The starting design is an antibody Fv that sits across the strands and neighbouring loops of a ThiamineS protein from Desulfovibrionales. All structures and binding effects described here are computed, not measured.

The target sequence: MDIEIKCFATLSRFTPEGGRMQLDGGTTVAGVMQALGIAADDVKIVFINGIHATPETVLQSGDRLGLFPAVGGG

The starting design: VH: QITLKESGPTLVKPTQTLTLTCTFSGFSASSTDFQISWIRQPPGKALEWLALINFRDQKLNNPSLKSRLTVTKDTSKNQVVLTMTNMDPVDTATYYCARARWNRIFHYWGQGTLVTVSS VL: DIQMTQSPSSLSTSVGDRVTITCRASQGIDFLLAWYQQKPGKAPKLLIYEADILQSGVASRFSGSGSGTDFTFTISSLQPEDVATYFCQQFATNPPTFGQGTKLEIK

Predicted structure:
Amino acid sequence: MDIEIKCFATLSRFTPEGGRMQLDGGTTVAGVMQALGIAADDVKIVFINGIHATPETVLQSGDRLGLFPAVGGG
Amino acid sequence: QITLKESGPTLVKPTQTLTLTCTFSGFSASSTDFQISWIRQPPGKALEWLALINFRDQKLNNPSLKSRLTVTKDTSKNQVVLTMTNMDPVDTATYYCARARWNRIFHYWGQGTLVTVSS
Amino acid sequence: DIQMTQSPSSLSTSVGDRVTITCRASQGIDFLLAWYQQKPGKAPKLLIYEADILQSGVASRFSGSGSGTDFTFTISSLQPEDVATYFCQQFATNPPTFGQGTKLEIK
Repeated sequence: MDIEIKCFATLSRFTPEGGRMQLDGGTTVAGVMQALGIAADDVKIVFINGIHATPETVLQSGDRLGLFPAVGGG
Repeated sequence: QITLKESGPTLVKPTQTLTLTCTFSGFSASSTDFQISWIRQPPGKALEWLALINFRDQKLNNPSLKSRLTVTKDTSKNQVVLTMTNMDPVDTATYYCARARWNRIFHYWGQGTLVTVSS
Repeated sequence: DIQMTQSPSSLSTSVGDRVTITCRASQGIDFLLAWYQQKPGKAPKLLIYEADILQSGVASRFSGSGSGTDFTFTISSLQPEDVATYFCQQFATNPPTFGQGTKLEIK
């Protein structure tokens, strides 16, 4: 399946070139984070199609995934 | 060019149901980036977010109003419809539809329509 | 709900002056804040998103800063066309919530 993804702020370096990913069916947000090398604790907020979601949420083809970090000193 | 326009009654009586239509152009309701919210502003007061609908027909309502709100879309007409039940004078406000893409930041707004609720 | 509190509620100043408006969230929202301008009888216009990113087509005299709970909106040199009410908005939680606004006037 194919998704759009944008990682924001301190996570922006993890956004794939072209802002798209090919994934196996049944891939979760946590699976995407792992594939991109993003630590679970670095993501504060997940949006899928403008709706708050969780790392356990299963993605569907055509989804737009937004990942937002906690902004901190460290 | 992206445009949104609200239409519907400008005066309703207490207890009546309000139905407002947002007609949009320049983007498609079947586009994966489709997301429309309804937002209201009582005269002289802060904006209040009401509800959204996205391309998958997923819906989210403001928890304080969720039992009163229904949002639907008609892809063929390029319309989103808000229904709000049991209107009260405190619901007097300008009602806007607005477009967001990744989150709840509203890049495009309709001109708004004032709805007055009075006897 | 997260409450957004703006200060001051109104401000009167001169053309060319630096304007500073603050917004405080009742709990941490990281950088998940936007600023809007609203002129009388008009819809809000997005100026700044993600606390400090200027929306395309917005004049460079507008800027934002802050994270966590305390945010600042600045107009570096006030222009006559900047007479408006300015709102902050958080998008960290549902529902998204707006500040009560700061009315800016030219004396």

Numbering runs sequentially along each chain. Heavy-chain W102, in CDR-H3, lies against target E4, I5, K6, F8, R64 and L65, while CDR-H2 reaches target N49, I51 and the loop around D63. Light-chain F31, L32 and F91 gather around target F68. Each step modifies the parent sequence, meaning the best design so far.

## Step 1: Two rings and an amide

Heavy-chain Q58→N + heavy-chain W102→F + light-chain F31→W: keep or toss? Toss; predicted binding is far worse.

In the parent, heavy-chain Q58 touches target I51, W102 spans the strands, and light-chain F31 rests on target A9, F68, P69 and V71. Two side chains shrink and one grows, but the variant has no reliable pose to show which matters.

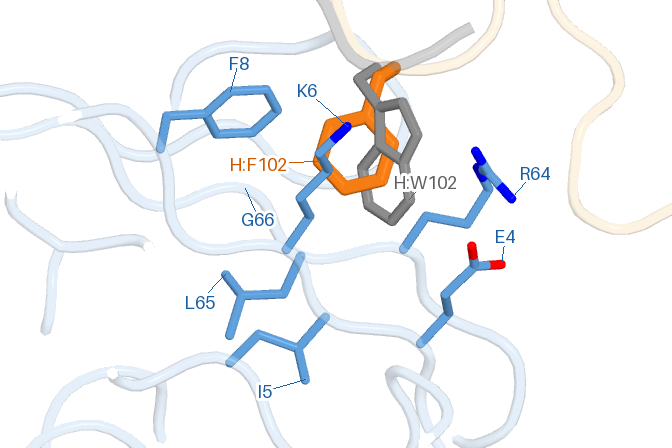
Heavy-chain W102→F, with the old side chain gray, the new one orange, and target residues including K6, F8 and R64 blue. In every panel, a dashed line is a polar contact in that particular model; a bond that most other predictions lack is treated as absent in the text.

## Step 2: A branched side chain

Is light-chain F91→I a good idea for binding? Neither good nor bad; predicted binding holds about steady, so the parent stays.

This CDR-L3 position gives up packing against target F68 and gains a backbone hydrogen bond to target H52. Its ring appears dispensable.

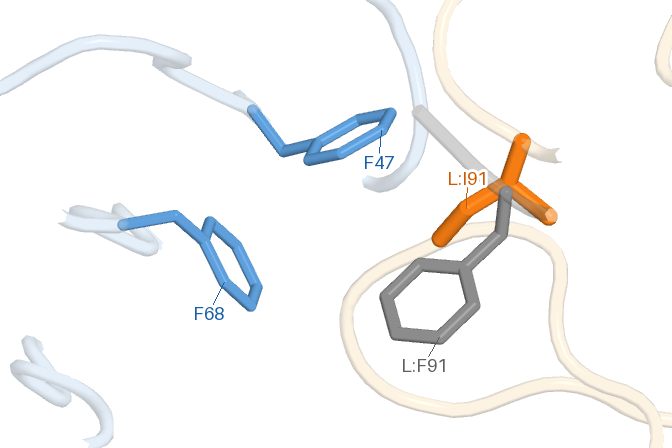
Light-chain F91→I beside target F47 and F68.

## Step 3: Two arginines

Does heavy-chain R56→D + heavy-chain R104→K + light-chain N94→Q loosen the hold on the target? Yes, the modelled hold is much weaker.

Heavy-chain R56 hydrogen-bonds to target Q60 and the S61 backbone, and forms a salt bridge with D63. Heavy-chain R104 bonds to target G50 and H52, while light-chain N94 only grazes H52. Aspartate could repel target D63, though the variant cannot be placed reliably enough to tell.

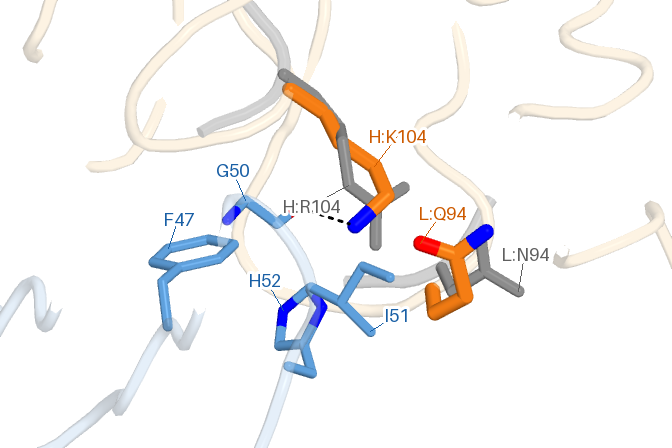
Heavy-chain R104→K + light-chain N94→Q near target G50, I51 and H52.

## Step 4: Neighbours in CDR-H2

Keep or toss heavy-chain F55→Q + R56→Y? Toss; computed binding falls sharply.

The phenylalanine that rests on target N49 is gone, and tyrosine cannot reproduce arginine's salt bridge to target D63. Either change might be responsible, and no dependable structure separates them.

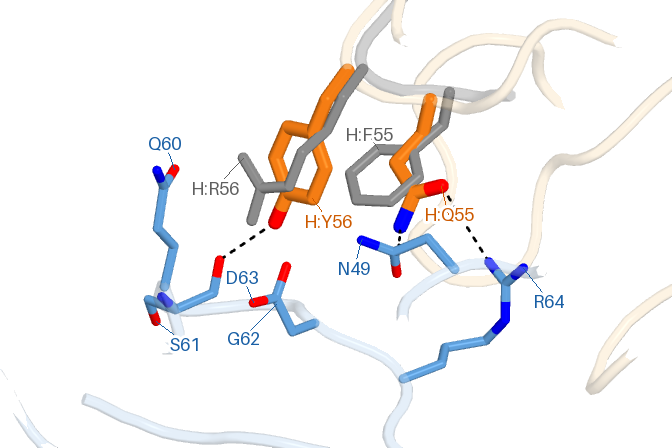
Heavy-chain F55→Q + R56→Y near target N49, Q60 and D63.

## Step 5: Trading polarity

Heavy-chain T32→I + L52→E: good idea or bad? Bad; predicted affinity drops a long way.

Isoleucine lacks the hydroxyl that heavy-chain T32 can offer its hydrogen-bond partner, target E4. Glutamate puts a charge where leucine meets hydrophobic target I51. Both are plausible costs, but the new pose is uncertain.

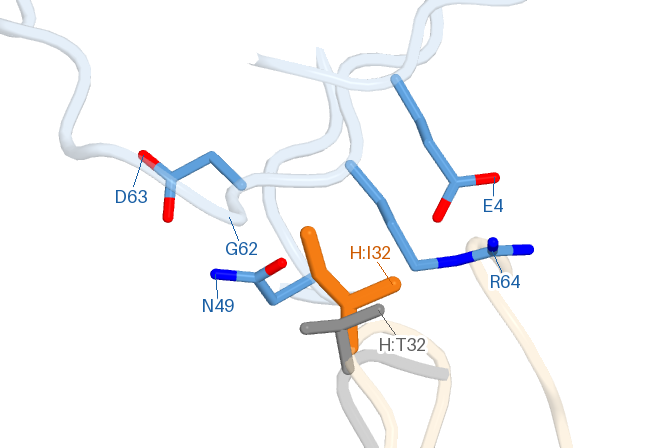
Heavy-chain T32→I, laid onto the parent's pose, near target E4, G62 and R64.

## Step 6: Aspartate and asparagine

Does heavy-chain D33→Y + light-chain N94→L weaken the grip? Yes, the predicted grip is weaker.

Heavy-chain D33 lies against target R64, and light-chain N94 skims target H52. Tyrosine may crowd the former site, and leucine's side chain cannot hydrogen-bond at the latter. Without a trustworthy pose, these remain guesses.

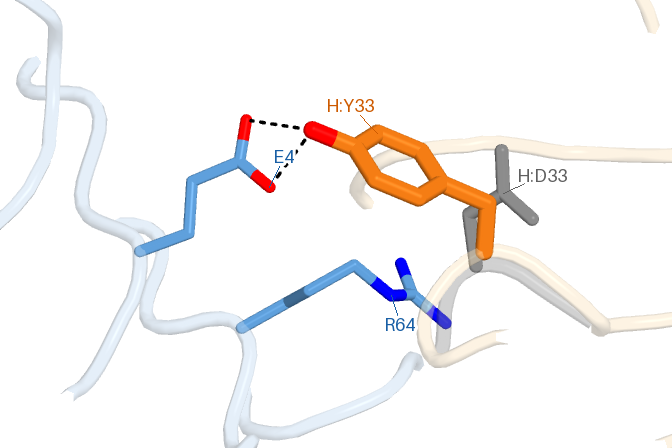
Heavy-chain D33→Y beside target E4 and R64.

## Step 7: Threonine in CDR-H3

Is heavy-chain N103→T one to keep or toss? Keep; predicted binding improves, and this becomes the parent sequence.

Asparagine touches target F47, whereas threonine reaches both F47 and F68. Its methyl group probably suits these aromatic rings better than a polar amide does.

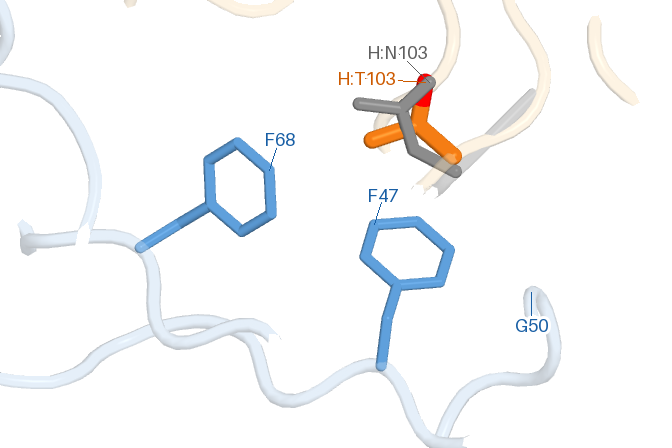
Heavy-chain N103→T beside target F47, G50 and F68.

## Step 8: Arginine in CDR-L1

How about light-chain F31→R, good idea or bad? Bad; modelled binding drops.

Phenylalanine covers target A9, F68, P69, V71 and G72, while arginine retains only A9. A charged side chain seems poorly matched to this nonpolar patch, and new hydrogen bonds elsewhere do not make up the difference.

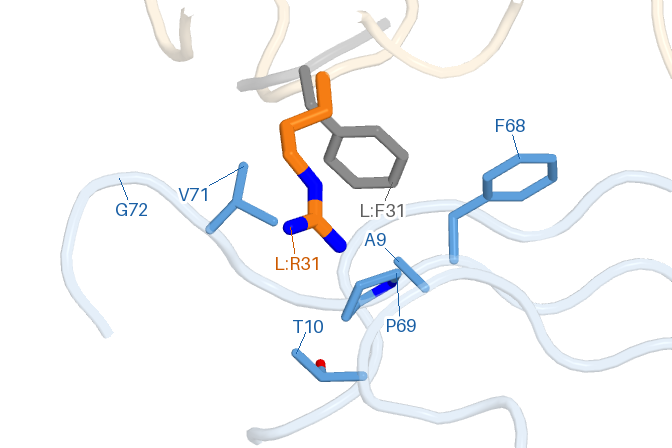
Light-chain F31→R near target A9, F68, P69 and V71.

## Step 9: Two tyrosines

Does heavy-chain W102→Y + light-chain A92→Y reduce the hold? Yes, the computed hold is greatly reduced.

Heavy-chain Y102 gains a hydrogen bond to target E4 but loses I5 and L65. Light-chain Y92 adds a hydrogen bond to target K44 and packing against K44 and I45. Losing tryptophan's broad face may outweigh these gains, although neither substitution is tested alone.

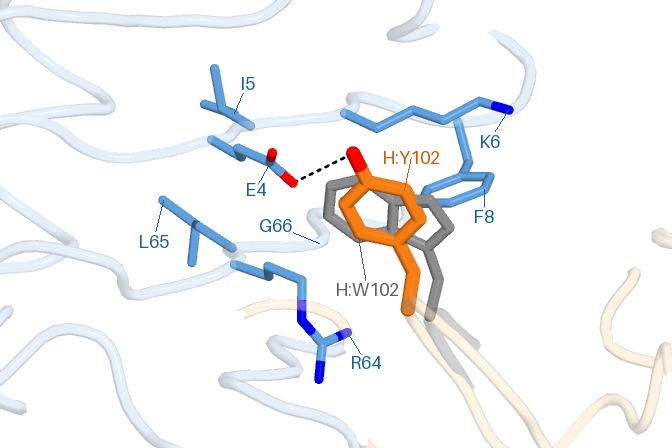
Heavy-chain W102→Y near target E4, I5, F8 and L65.

## Step 10: One methyl group

Heavy-chain T32→S: keep or toss? Either; predicted binding is about the same, and the parent keeps threonine.

Serine preserves the hydrogen bond to target E4 and the contact with R64. It loses target G62, which apparently matters little.

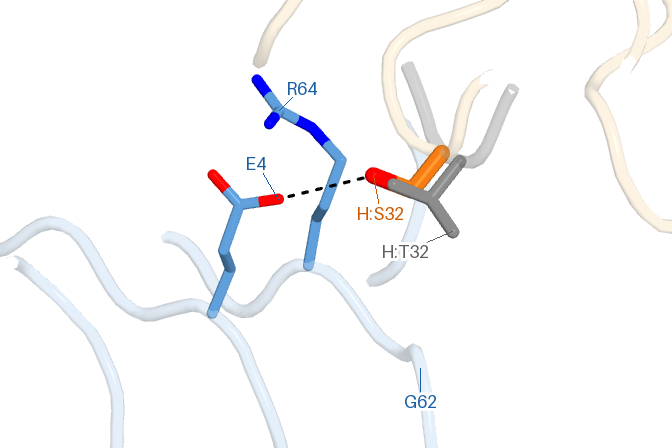
Heavy-chain T32→S beside target E4, G62 and R64.

## Step 11: Across three loops

Is heavy-chain T103→V + light-chain Q55→E + light-chain A92→S a good idea? It is; predicted affinity rises, and all three join the parent sequence.

Valine still touches target F47 and F68, with a methyl replacing the hydroxyl. Light-chain position 55 has no lasting target contact before or after, and S92 retains the backbone bond to target H52. A better hydrophobic match from valine is plausible, but these unchanged contacts cannot assign credit.

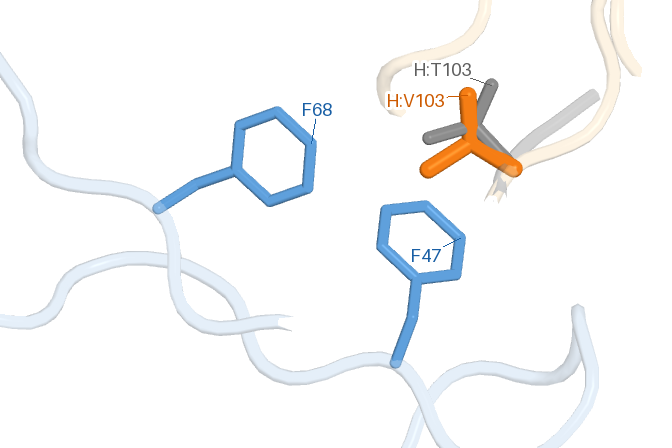
Heavy-chain T103→V beside target F47 and F68.

## Step 12: Two charges

Does heavy-chain R104→Q + light-chain D30→L loosen the hold? No, the modelled hold becomes much firmer, and both substitutions carry forward.

Glutamine keeps the bond to the target G50 backbone but releases target H52, which now bonds to light-chain N94. Leucine gives up aspartate's salt bridge to target K44, retains A70 and adds I45. Heavy-chain T32 also loses its bond to target E4. Added nonpolar packing and fewer charges to strip of water may explain the gain, which belongs to the pair.

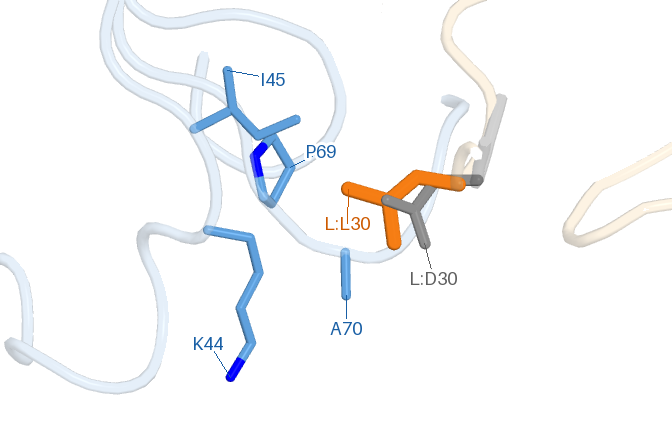
Light-chain D30→L near target K44, I45 and A70.

## Step 13: Histidine and glutamate

Keep or toss heavy-chain Q58→H + light-chain F91→E? Toss; expected binding worsens.

Histidine maintains the contact with target I51. Glutamate trades target F68 for a backbone bond to H52, as isoleucine does harmlessly in step 2. Contacts alone therefore don't explain the decline, though a charge near aromatic rings might.

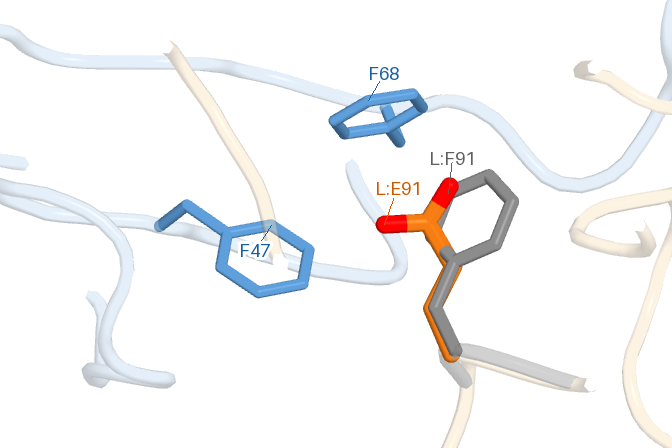
Light-chain F91→E beside target F47 and F68.

## Step 14: Two hydroxyls

Heavy-chain D33→S + light-chain F91→Y: good idea or bad? Neither, really; predicted binding barely moves, and the parent stands.

Serine still touches target R64, suggesting that a negative charge is optional there. Tyrosine exchanges packing against target F68 for the backbone bond to H52.

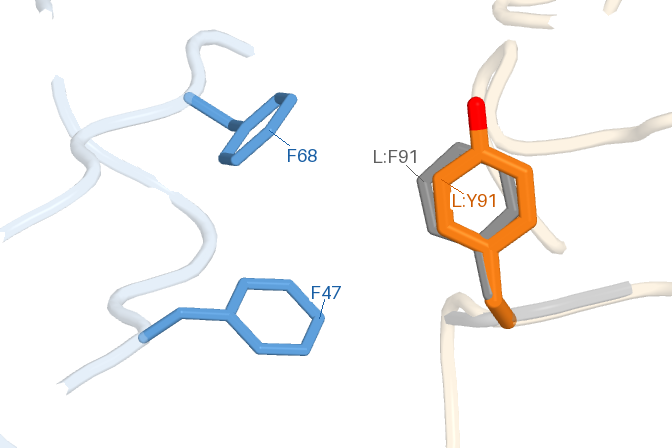
Light-chain F91→Y beside target F47 and F68.

## Step 15: Around target R64

Does heavy-chain D33→N + W102→F weaken binding? Yes, predicted binding is far weaker.

Asparagine stays against target R64, and phenylalanine loses only target I5, a small change for so large a drop. Since heavy-chain position 33 accepts serine in step 14, the smaller ring is the likelier cause.

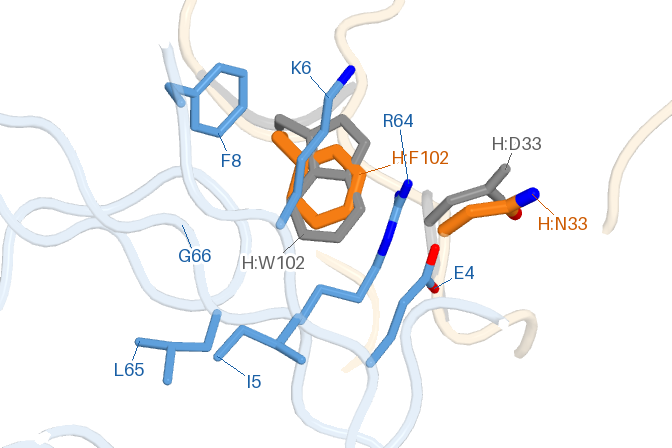
Heavy-chain D33→N + W102→F near target I5, F8 and R64.

## Step 16: Moving a tryptophan

Heavy-chain W102→Q + light-chain E50→A + light-chain F91→W: keep or toss? Toss; computed binding is much worse.

Glutamine touches target F8 and hydrogen-bonds to R64, but abandons the rest of tryptophan's footprint. Light-chain A50 loses glutamate's contact with target F68, while W91 reaches F47 as well as F68. The lost strand packing probably dominates, though the effects cannot be separated.

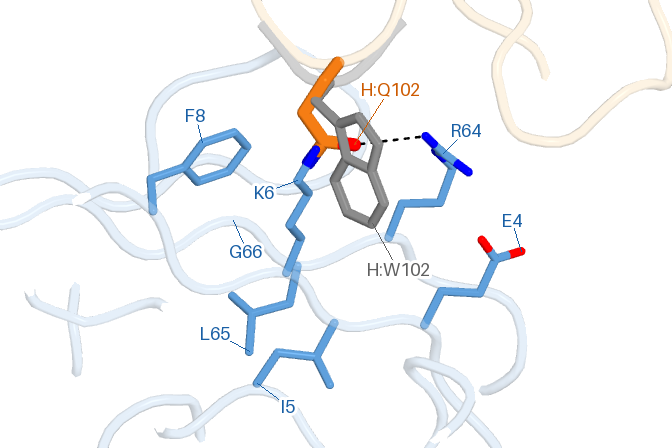
Heavy-chain W102→Q near target K6, F8 and R64.

## What this target wants

The best design comes from step 12 and is predicted to bind far better than the start. It carries heavy-chain N103→V + R104→Q and light-chain D30→L + Q55→E + A92→S.

Its sequence: VH: QITLKESGPTLVKPTQTLTLTCTFSGFSASSTDFQISWIRQPPGKALEWLALINFRDQKLNNPSLKSRLTVTKDTSKNQVVLTMTNMDPVDTATYYCARARWVQIFHYWGQGTLVTVSS VL: DIQMTQSPSSLSTSVGDRVTITCRASQGILFLLAWYQQKPGKAPKLLIYEADILESGVASRFSGSGSGTDFTFTISSLQPEDVATYFCQQFSTNPPTFGQGTKLEIK

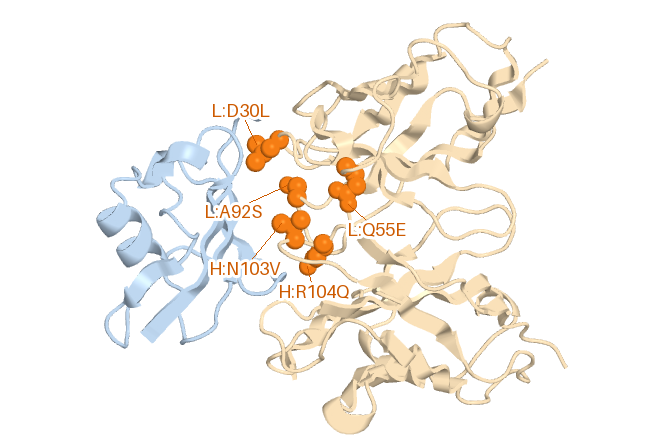
The final complex, with the target pale blue, the binder pale orange, and side chains that differ from the start as orange spheres.

The predictions favor a hydrophobic core: tryptophan at heavy-chain 102 across the strands, a small branched residue at heavy-chain 103 against target F47 and F68, and phenylalanine at light-chain 31 on the patch around target P69. They also favor leucine at light-chain 30, beside target I45 and A70, paired with glutamine at heavy-chain 104, bonding to target G50.

At the polar edge, heavy-chain R56 looks worth preserving opposite target D63, although it only ever changes alongside other residues. Serine appears acceptable at heavy-chain 32 or 33, as does isoleucine or tyrosine at light-chain 91.

The predictions argue against arginine at light-chain 31 and, less certainly, glutamate at light-chain 91 or heavy-chain 52, all near nonpolar target surfaces. Above all, they favor leaving heavy-chain W102 in place: it is never replaced alone, but every variant with a smaller side chain there is predicted to bind far worse.